Side-chain edits to a nanobody against a nucleotidyltransferase family protein

The surface this nanobody covers is built from helices, strands and loops. Acidic and basic side chains lie close together across it, interspersed with aromatic rings. It belongs to the target, a nucleotidyltransferase family protein from Alphaproteobacteria.

Target sequence: MTSPHLRYSGLPAPDQEAALIAIVQASPVLMRTFEAARALDLPDWWIVSGAIYNQVWNHLTGRPEMTGVKDIDLFYFDPDTSYEAEDAAIRRASACFAEVPPVEVRNQARVHLWYEQHFGQTYDPLTKTTDGIDNFVCQTHAVGMRLGPDGFEVYAPFGLEDIFAFRLTPNPVRDGRKTHMAKAARQSAVWPELEIVAWPD

Starting nanobody (VHH, 119 residues): QVQLQESGGGLVQPGGSLRLSCAASGFTFSSTNMSWVRQAPGEGREWVSTISPNGGDTYYADSVKGRFTIARDNVKNTLYLLMDSLKSDDTAVYYCARYIGSEYGFDYWGQGTQVTVSS

Structure prediction before any mutation:
């Protein structure tokens, strides 16, 4: 028998997607965030990463909503890569989000302009927001959602199984060993149920 | 061309105080979360403190809470770290950094300023 928190592990992908959407819809904080993000309507916007999988883990383990959430990452893609355009988007966003964790807004068209200084590696220019999600250091974290006129859209290039299995799986498409191990340790302190898969040699 | 330049480091005795400054240019400073991060010799980077764009929200690592104060001057585009009751464990290079969210952390860093706490 599967542990209660693992009750969606191993289900077909469409059933896992439906479960993810239902969990998000049951969160008043996330619903306020998605509705504000839709109204803000930044180009090619997605809510990504921690805001999504942290809520899944909180829901499935009976922890309070937003446990372990310091901020919400809102990614968008605008080919105007100027600092002024991104600063303007950030200012617009600062007026839109109330009673939610801080929303961090970043233009994915700009990542290659600063990535090397911070991480010591080059980064190919992206062509859309979801390209950036493919490059996340942990495959488990690589999830994005957006809210359109027909409801939620889910992007999960590595599927949802690792999220529902409480498994932190590295994504070695880029050199991210140190980042993966540090983030995995921090997340395991909040959710001891998590299994850490080691960075491959 | 985002630029961050730290200053104000130096040698100080335990129990002493220092004020670090970070001059920012090349972006709208008043719209950006700003952080201090430190790195002791032979160790990884340790987050110290973050301040919201308008200065209304401040956050501190447990190791510095009650001793360090982060502040900003949005007219002068300058970030500050007021450090009181310094201990030998505070010895590190201190970096000013622009915070961009939990997935990437920081996109731009300064050159750093050395703080040494020694008798």
């Amino acid at each position: 028998m599967t542990s209660p928190h693992l009750r969606y592990s191993g289900l077909p992908a469409p059933d896992q997607e439906a479960a993810l959407i239902a969990i998000v819809q049951a969160s008043p904080v996330l619903m306020r965030t998605f509705e504000a993000a839709r109204a803000l309507d930044l180009p090619d916007w997605w809510i990504v990463s921690g805001a999504i999988y942290n809520q899944v883990w909180n829901h499935l383990t009976g922890r309070p909503e937003m446990t372990g959430v310091k901020d919400i990452d809102l990614f968008y893609f605008d080919p105007d890569t100027s600092y002024e355009a991104e600063d303007a988007a950030i200012r617009r966003a600062s007026a839109c989000f109330a009673e939610v964790p801080p929303v961090e807004v970043r233009n994915q068209a700009r990542v290659h302009l600063w990535y090397e200084q911070h991480f010591g590696q080059t980064y190919d220019p992206l062509t859309k927001t979801t390209d950036g999600i493919d490059n996340f250091v942990c495959q488990t974290h690589a999830v994005g959602m957006r809210l359109g006129p027909d409801g939620f859209e889910v992007y999960a290039p590595f599927g949802l199984e690792d999220i529902f299995a409480f498994r932190l799986t590295p994504n070695p498409v880029r050199d991210g060993r140190k980042t993966h191990m540090a983030k995995a340790a921090r997340q395991s302190a909040v959710w001891p149920e998590l299994e850490i898969v080691a960075w491959p040699d | 061309q985002v630029q961050l330049q730290e200053s104000g480091g130096g040698l100080v005795q335990p129990g002493g105080s220092l004020r670090l400054s970070c001059a920012a240019s090349g972006f709208t400073f008043s719209s950006t979360n700003m952080s201090w991060v430190r790195q002791a010799p032979g160790e990884g980077r340790e987050w110290v403190s973050t301040i919201s764009p308008n200065g209304g929200d401040t956050y501190y690592a447990d190791s510095v809470k009650g001793r360090f104060t982060i502040a900003r001057d949005n007219v002068k585009n300058t970030l500050y770290l007021l450090m009181d009751s310094l201990k030998s464990d505070d010895t590190a290079v201190y970096y000013c950094a622009r915070y961009i969210g939990s997935e990437y952390g920081f996109d731009y860093w300064g050159q750093g300023t050395q703080v040494t706490v020694s008798s």

Every structure and outcome here is a computed prediction, and none has been measured. Residues are numbered sequentially along each chain, without an antibody numbering scheme. Each candidate makes one edit to the current lead, meaning the best design so far, and is compared with it.

Candidate 1. Ile100 to Ala shortens a side chain in CDR3, the binder's third recognition loop, where isoleucine rests against the target's Arg106 and Trp114. Of the starting design and the variant, the better predicted binder is the variant, which becomes the current lead. Alanine still touches Arg106 but no longer reaches Trp114, and the binder's Asp107 gains a salt bridge to Arg106. The binder's Ser102 loses its hydrogen bonds to target Asp71, and its Glu103 leaves target Phe75. A smaller residue may let the loop settle so that the new charge pair forms, outweighing those losses.

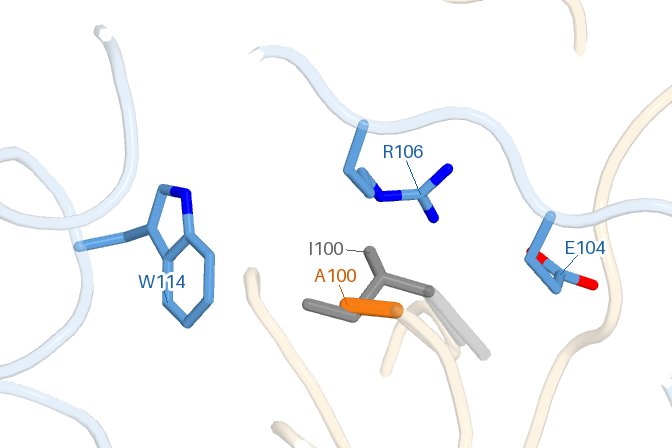
Ile100 to Ala, with the old side chain in gray, the new one in orange, and target residues Glu104, Arg106 and Trp114 in blue. These views use one predicted model apiece and draw its polar contacts as dashes; a bond that most other predictions lack is treated as absent in the text.

Candidate 2. Thr32 to Gln lengthens a CDR1 residue that has no consistent contact with the target. With this edit, the binder is predicted to rank above the current lead, so Gln32 is carried forward with Ala100. Glutamine forms a hydrogen bond to the target's Arg106. Its extra length probably brings a polar group within reach of a partner too distant for threonine.

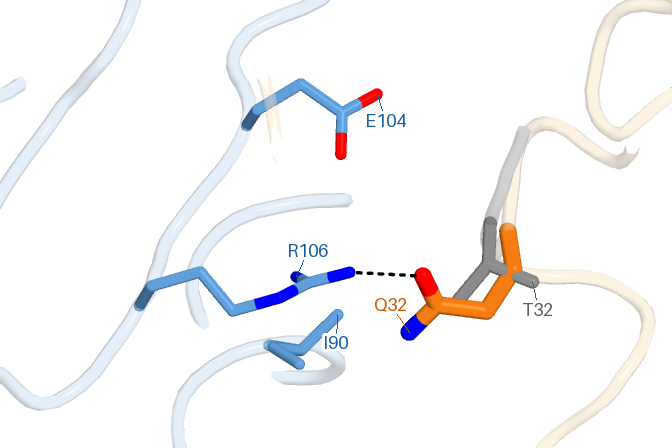
Thr32 to Gln, with target residues Ile90, Glu104 and Arg106.

Candidate 3. Glu103 to Phe replaces a CDR3 acid that hydrogen-bonds to the target's Ser49, lies against its Phe136 and forms a salt bridge with its Lys183. If this edit goes ahead, the current lead is expected to be the better binder by far, so glutamate stays. The ring meets target Phe75 and Phe136, but both polar links disappear. Aromatic contact seems a poor substitute for a carboxylate that satisfies a hydroxyl and a positive charge together.

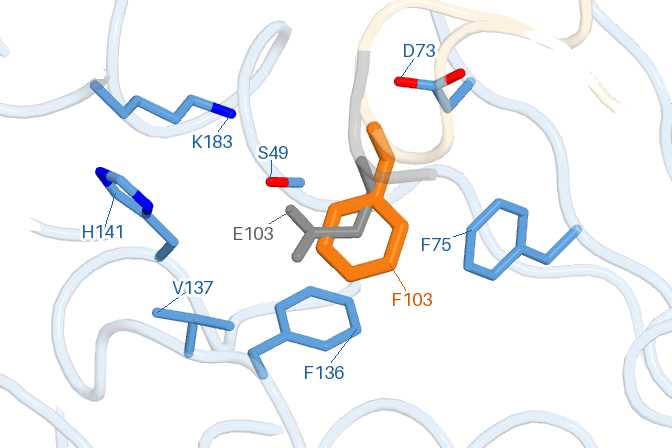
Glu103 to Phe, with target residues including Ser49, Phe75, Phe136 and Lys183.

Candidate 4. Ser102 to Lys puts a positive charge in CDR3, where serine hydrogen-bonds to target Asp73 through its hydroxyl and has backbone hydrogen bonds with target Asp73 and Lys183. Predicted binding after this edit is greatly reduced, and the lead stands. Lysine keeps the backbone bonds, touches target Gly50, bonds to the backbone of target Asp71 and forms salt bridges with both aspartates. These attractive contacts do not explain the result. One possibility is that removing water from a charged group, in a region that also holds Lys183, costs more than the bridges return.

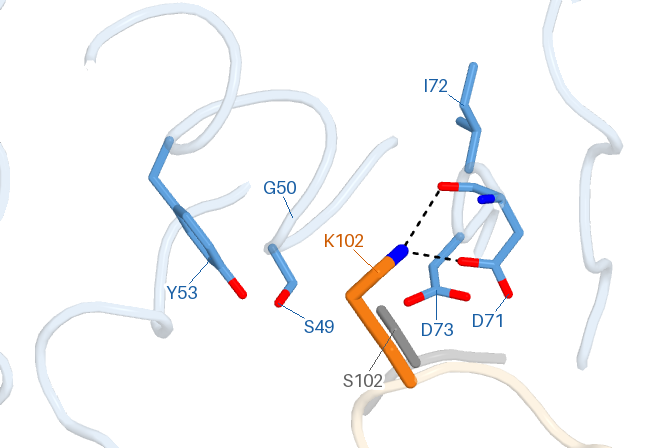
Ser102 to Lys, with target residues including Gly50, Asp71 and Asp73.

Candidate 5. Asp107 to Asn neutralizes a CDR3 residue that pairs with the target's Arg106, touches its Trp114 and sits near the like charge of its Glu86. In the model, the variant binds far less tightly and is set aside. Asparagine retains the Trp114 contact and adds a backbone hydrogen bond with target His118, while the binder's Tyr59, Glu103 and Tyr104 gain packing. The salt bridge, however, is gone. Since the two side chains are nearly the same size, the missing charge is the likely cause.

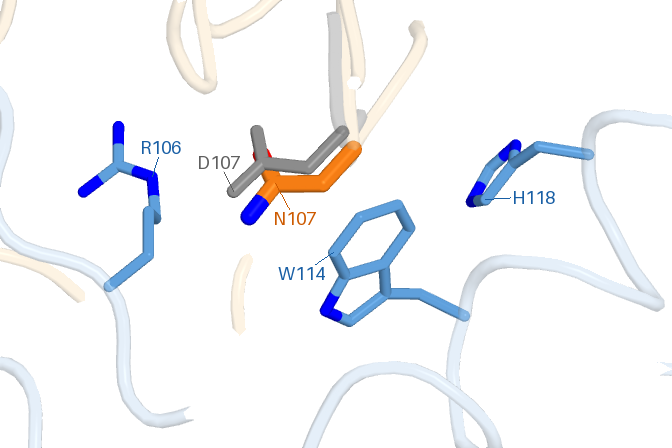
Asp107 to Asn, with target residues Arg106, Trp114 and His118.

Candidate 6. Gln32 to Leu exchanges the CDR1 amide that hydrogen-bonds to target Arg106 for a hydrocarbon. The predicted outcome is a loss of affinity, and glutamine remains. Leucine leans on target Ile90 instead, and the binder's Tyr104 picks up target Tyr115. Both threonine and leucine lack the bond to Arg106 and rank below glutamine, suggesting that this bond is what the position contributes.

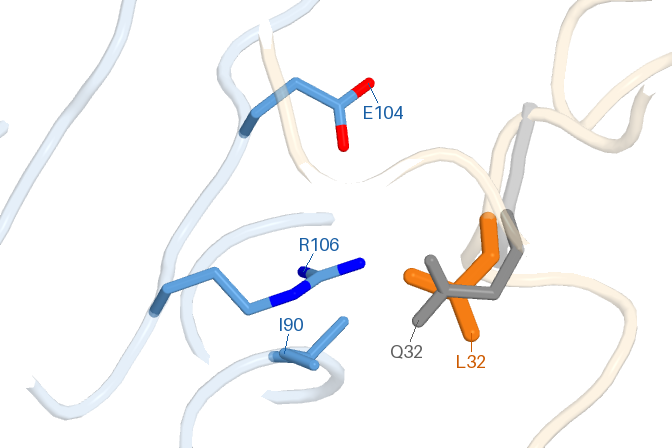
Gln32 to Leu, with target residues Ile90, Glu104 and Arg106.

Candidate 7. Asp107 to His places an imidazole ring where the CDR3 acid meets the target's Arg106 and Trp114. Between the current lead and this variant, the prediction strongly favors the lead. The variant has no reliably modelled pose, so its contacts cannot be described. Histidine is bulkier and mostly neutral, and would presumably make a poor partner for the arginine.

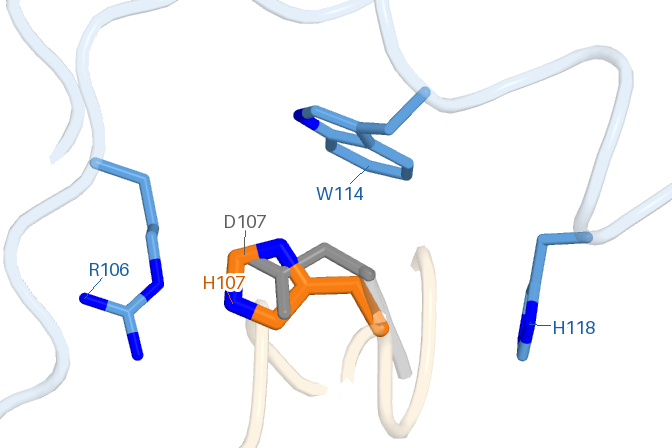
Asp107 to His, with target residues Arg106, Trp114 and His118.

Candidate 8. Asp107 to Ala trims the same partner of target Arg106 and Trp114 to a methyl group. With this edit, the binder is computed to rank far below the current lead, which is retained. Its placement on the target is too uncertain to interpret. Still, alanine is small, so excess bulk cannot be the common problem at this position, whereas loss of the carboxylate could be.

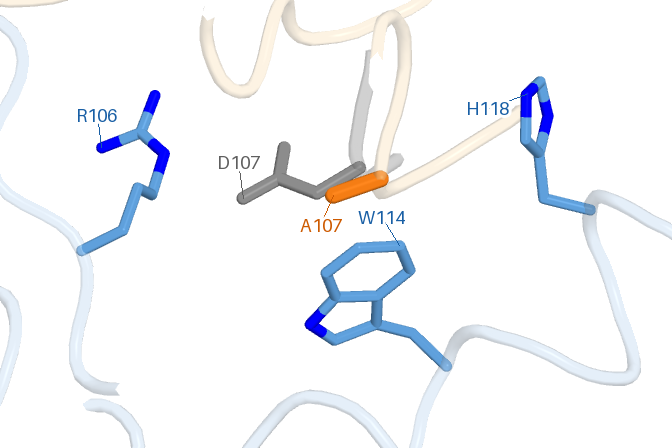
Asp107 to Ala, with target residues Arg106, Trp114 and His118.

Candidate 9. Glu103 to His offers a polar ring in place of the CDR3 acid that contacts the target's Ser49, Phe136 and Lys183. If this edit is made, the current lead is expected to remain the better binder, so it is not adopted. Histidine lies against target Phe75 and Phe136 and makes a backbone hydrogen bond with target Asp73, but gives up the links to Ser49 and Lys183. The binder's Ser102 loses its side-chain bond to Asp73, while its Tyr104 gains target Tyr115. As with phenylalanine, a ring apparently cannot replace the acid's polar interactions, although the predicted penalty is smaller here.

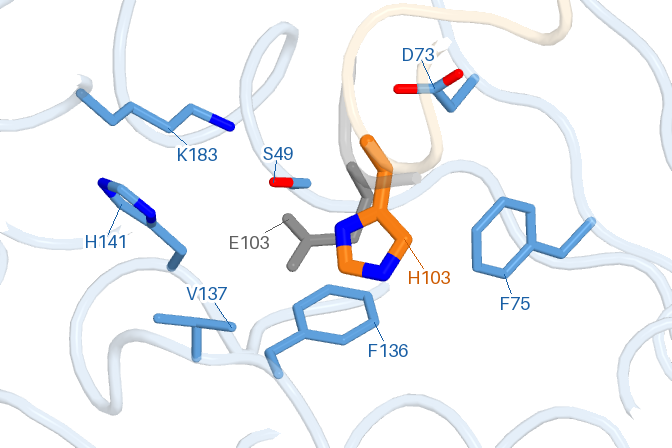
Glu103 to His, with target residues including Ser49, Asp73, Phe75, Phe136 and Lys183.

Candidate 10. Asp107 to Glu keeps the negative charge and adds a methylene to the CDR3 residue that contacts target Arg106 and Trp114. Modelled binding after the edit is sharply reduced, and aspartate stays. No dependable arrangement of the complex emerges, so contacts offer no explanation. Charge alone seems insufficient, and the reach of the side chain may matter too.

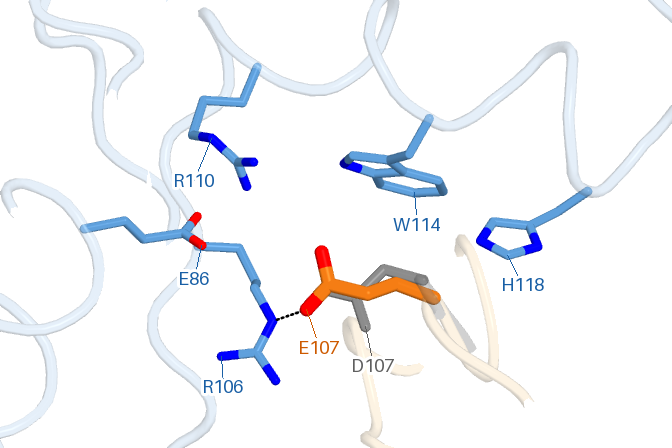
Asp107 to Glu, with target residues Glu86, Arg106, Arg110, Trp114 and His118.

Candidate 11. Arg98 to Tyr changes a residue at the start of CDR3 that forms a salt bridge with target Glu86 while lying near the positive target Arg106. The variant is predicted to bind much less tightly, leaving the lead unchanged. Where tyrosine would sit is uncertain, but it cannot supply the positive charge. The pairing with Glu86 is probably worth more than any relief from repulsion by Arg106.

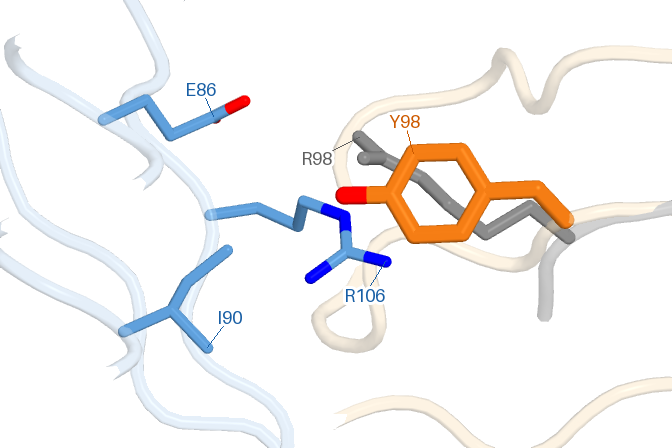
Arg98 to Tyr, with the variant laid onto the earlier design's pose beside target residues Glu86, Ile90 and Arg106.

Candidate 12. Asn33 to Leu makes a CDR1 residue nonpolar where it hydrogen-bonds to the target's Glu104. The predicted outcome is essentially no change in affinity, and the lead is kept. Leucine rests against target Pro102 and Glu104, and the binder's Tyr104 gains contact with target Tyr115. The added packing may roughly repay the lost hydrogen bond.

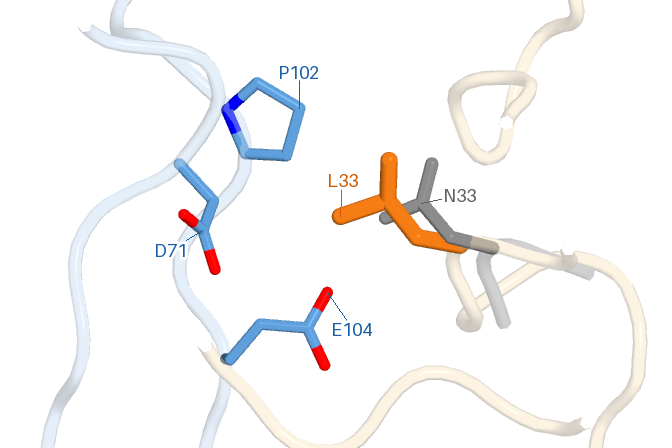
Asn33 to Leu, with target residues Asp71, Pro102 and Glu104.

Candidate 13. Asn33 to Ser gives the same CDR1 partner of target Glu104 a shorter polar side chain. Of the current lead and this variant, the better predicted binder is the variant, so Ser33 joins Gln32 and Ala100 in the lead. Serine preserves the hydrogen bond to Glu104. Elsewhere, the binder's Tyr59, Glu103 and Tyr104 gain packing against the target's Lys70, Ser49 and Tyr115, respectively. Making the same bond with less bulk may let the surrounding surfaces fit more closely, without the trade that leucine requires.

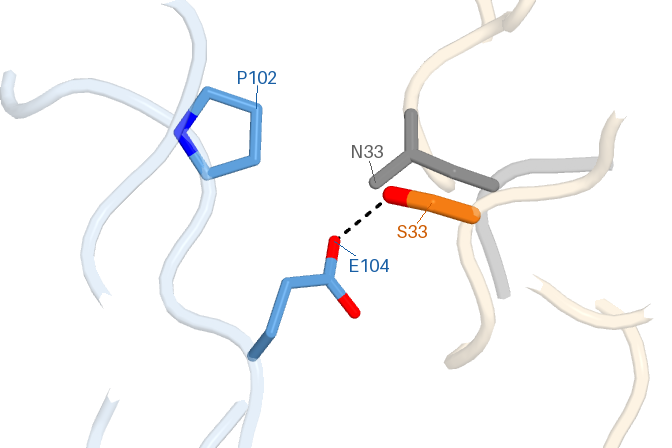
Asn33 to Ser, with target residues Pro102 and Glu104.

Candidate 14. Ser102 to Gln introduces a longer, neutral side chain at the CDR3 position that hydrogen-bonds to target Asp73 and Lys183. With this edit, the binder is predicted to rank about level with the current lead, and serine stays. Gln102 has backbone bonds with target Asp71 and Asp73 but no side-chain bond. Its neighbor Glu103 gains backbone bonds with Asp73 and Lys183, and trades packing on target Ser49 for target Phe75. The loop seems able to redistribute its contacts around a longer residue, which suggests that lysine's difficulty lies more in charge than in size.

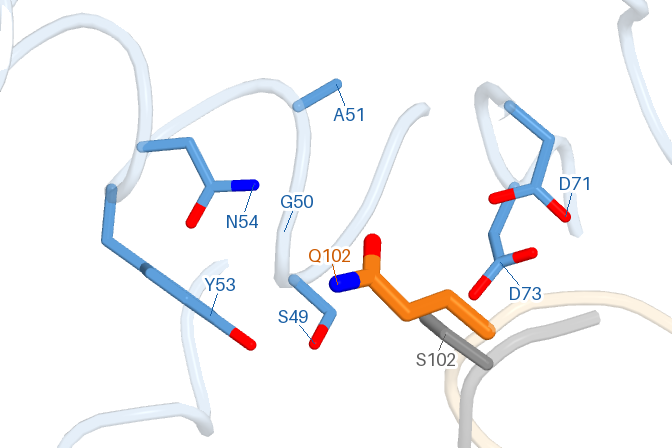
Ser102 to Gln, with target residues including Ser49, Tyr53, Asp71 and Asp73.

Candidate 15. Asp107 to Glu, now in the lead carrying Ser33, lengthens the CDR3 acid that pairs with target Arg106 and touches target Trp114. If the edit goes ahead, the current lead is expected to be the better binder, so aspartate is retained. Here glutamate does form the salt bridge and is no longer close to target Glu86, but it loses Trp114, and the binder's Tyr104 loses target Tyr115. The shorter acid probably allows charge pairing and aromatic packing at the same time.

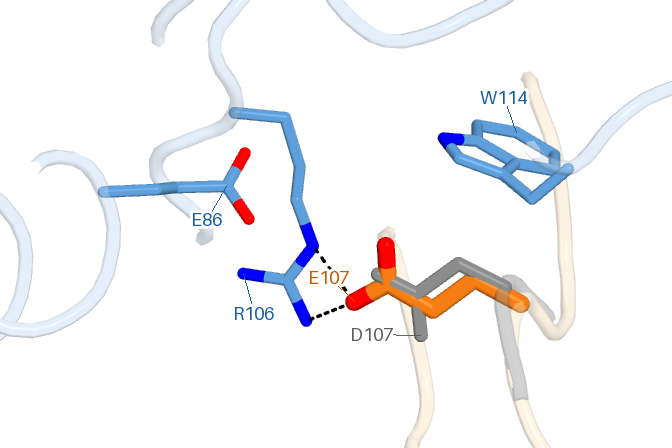
Asp107 to Glu, with target residues Glu86, Arg106 and Trp114.

Candidate 16. Ala100 to Lys puts a long, basic side chain at the CDR3 position that rests on the target's Arg106. Computed binding after this edit is greatly reduced, and alanine remains. Lysine also lies against Arg106, so a change of partners does not account for the drop. Crowding and a positive charge beside the arginine are plausible causes, consistent with alanine also outranking isoleucine.

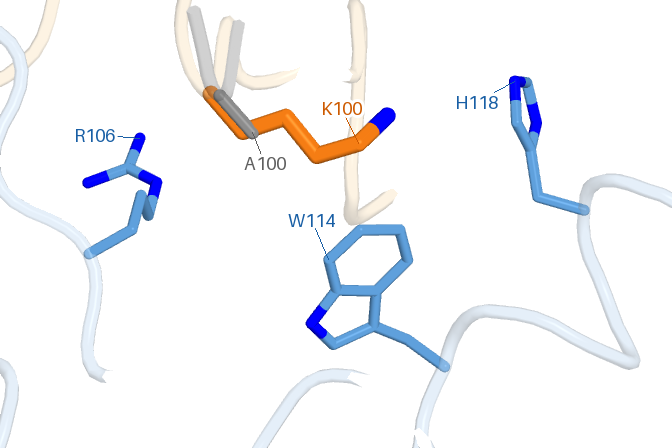
Ala100 to Lys, with target residues Arg106, Trp114 and His118.

Candidate 17. Tyr99 to Phe removes the hydroxyl from a CDR3 residue that hydrogen-bonds to target Asp71, lies against target Asp71 and Glu104, and has a backbone bond with target Arg106. The variant is predicted to bind about as tightly, and the lead keeps tyrosine. Phenylalanine preserves the packing and the backbone bond. The binder's Ser102 switches its side-chain bond from target Asp73 to Asp71, while its Glu103 gains a backbone bond with Asp73 and loses packing on target Ser49. The hydroxyl seems dispensable, perhaps because serine takes over its partner.

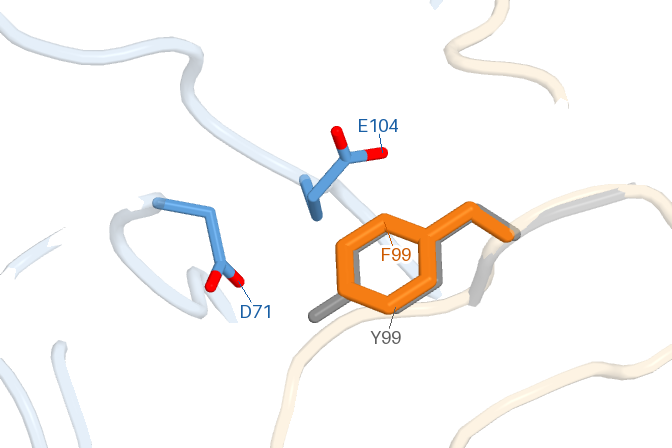
Tyr99 to Phe, with target residues Asp71 and Glu104.

The best design overall combines Thr32 to Gln, Asn33 to Ser and Ile100 to Ala. It is predicted to bind far better than the starting nanobody, and its interface is modelled with confidence.

Final sequence: QVQLQESGGGLVQPGGSLRLSCAASGFTFSSQSMSWVRQAPGEGREWVSTISPNGGDTYYADSVKGRFTIARDNVKNTLYLLMDSLKSDDTAVYYCARYAGSEYGFDYWGQGTQVTVSS

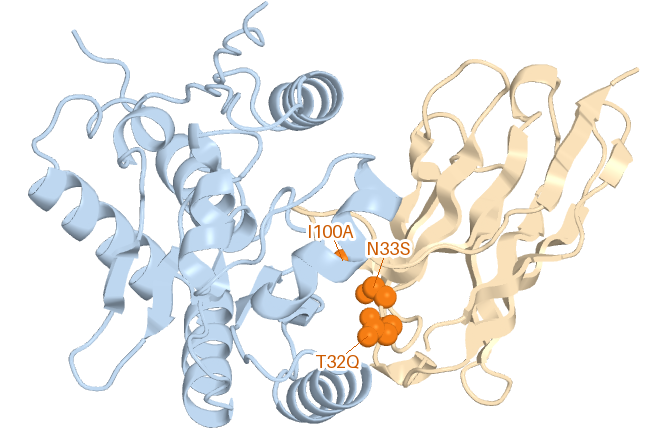
The whole final complex, with the target in pale blue, the binder in pale orange and the side chains that differ from the start as orange spheres.

Against this target, the predictions favor a CDR3 with well-placed charges: Arg98 facing target Glu86, Glu103 meeting target Ser49 and Lys183, and a short acid, Asp107, paired with target Arg106. Around that arginine they also favor a small binder residue at position 100 and a hydrogen-bonding side chain with glutamine's reach at position 32. At binder position 33, a small polar residue that keeps the bond to target Glu104 does best. Position 99 accepts tyrosine or phenylalanine, and position 102 accepts neutral serine or glutamine.

The binder's Tyr104, Phe106, Tyr108 and Trp109 cover target rings including Phe75, Tyr83, Trp114 and His118, and its Thr28 bonds to target Asp87 and Arg91, though no edit tests these positions. The predictions argue against lysine at binder position 100 or 102, against neutralizing or lengthening Asp107, and against trading the polar contacts of Gln32, Arg98 or Glu103 for hydrophobic or aromatic side chains.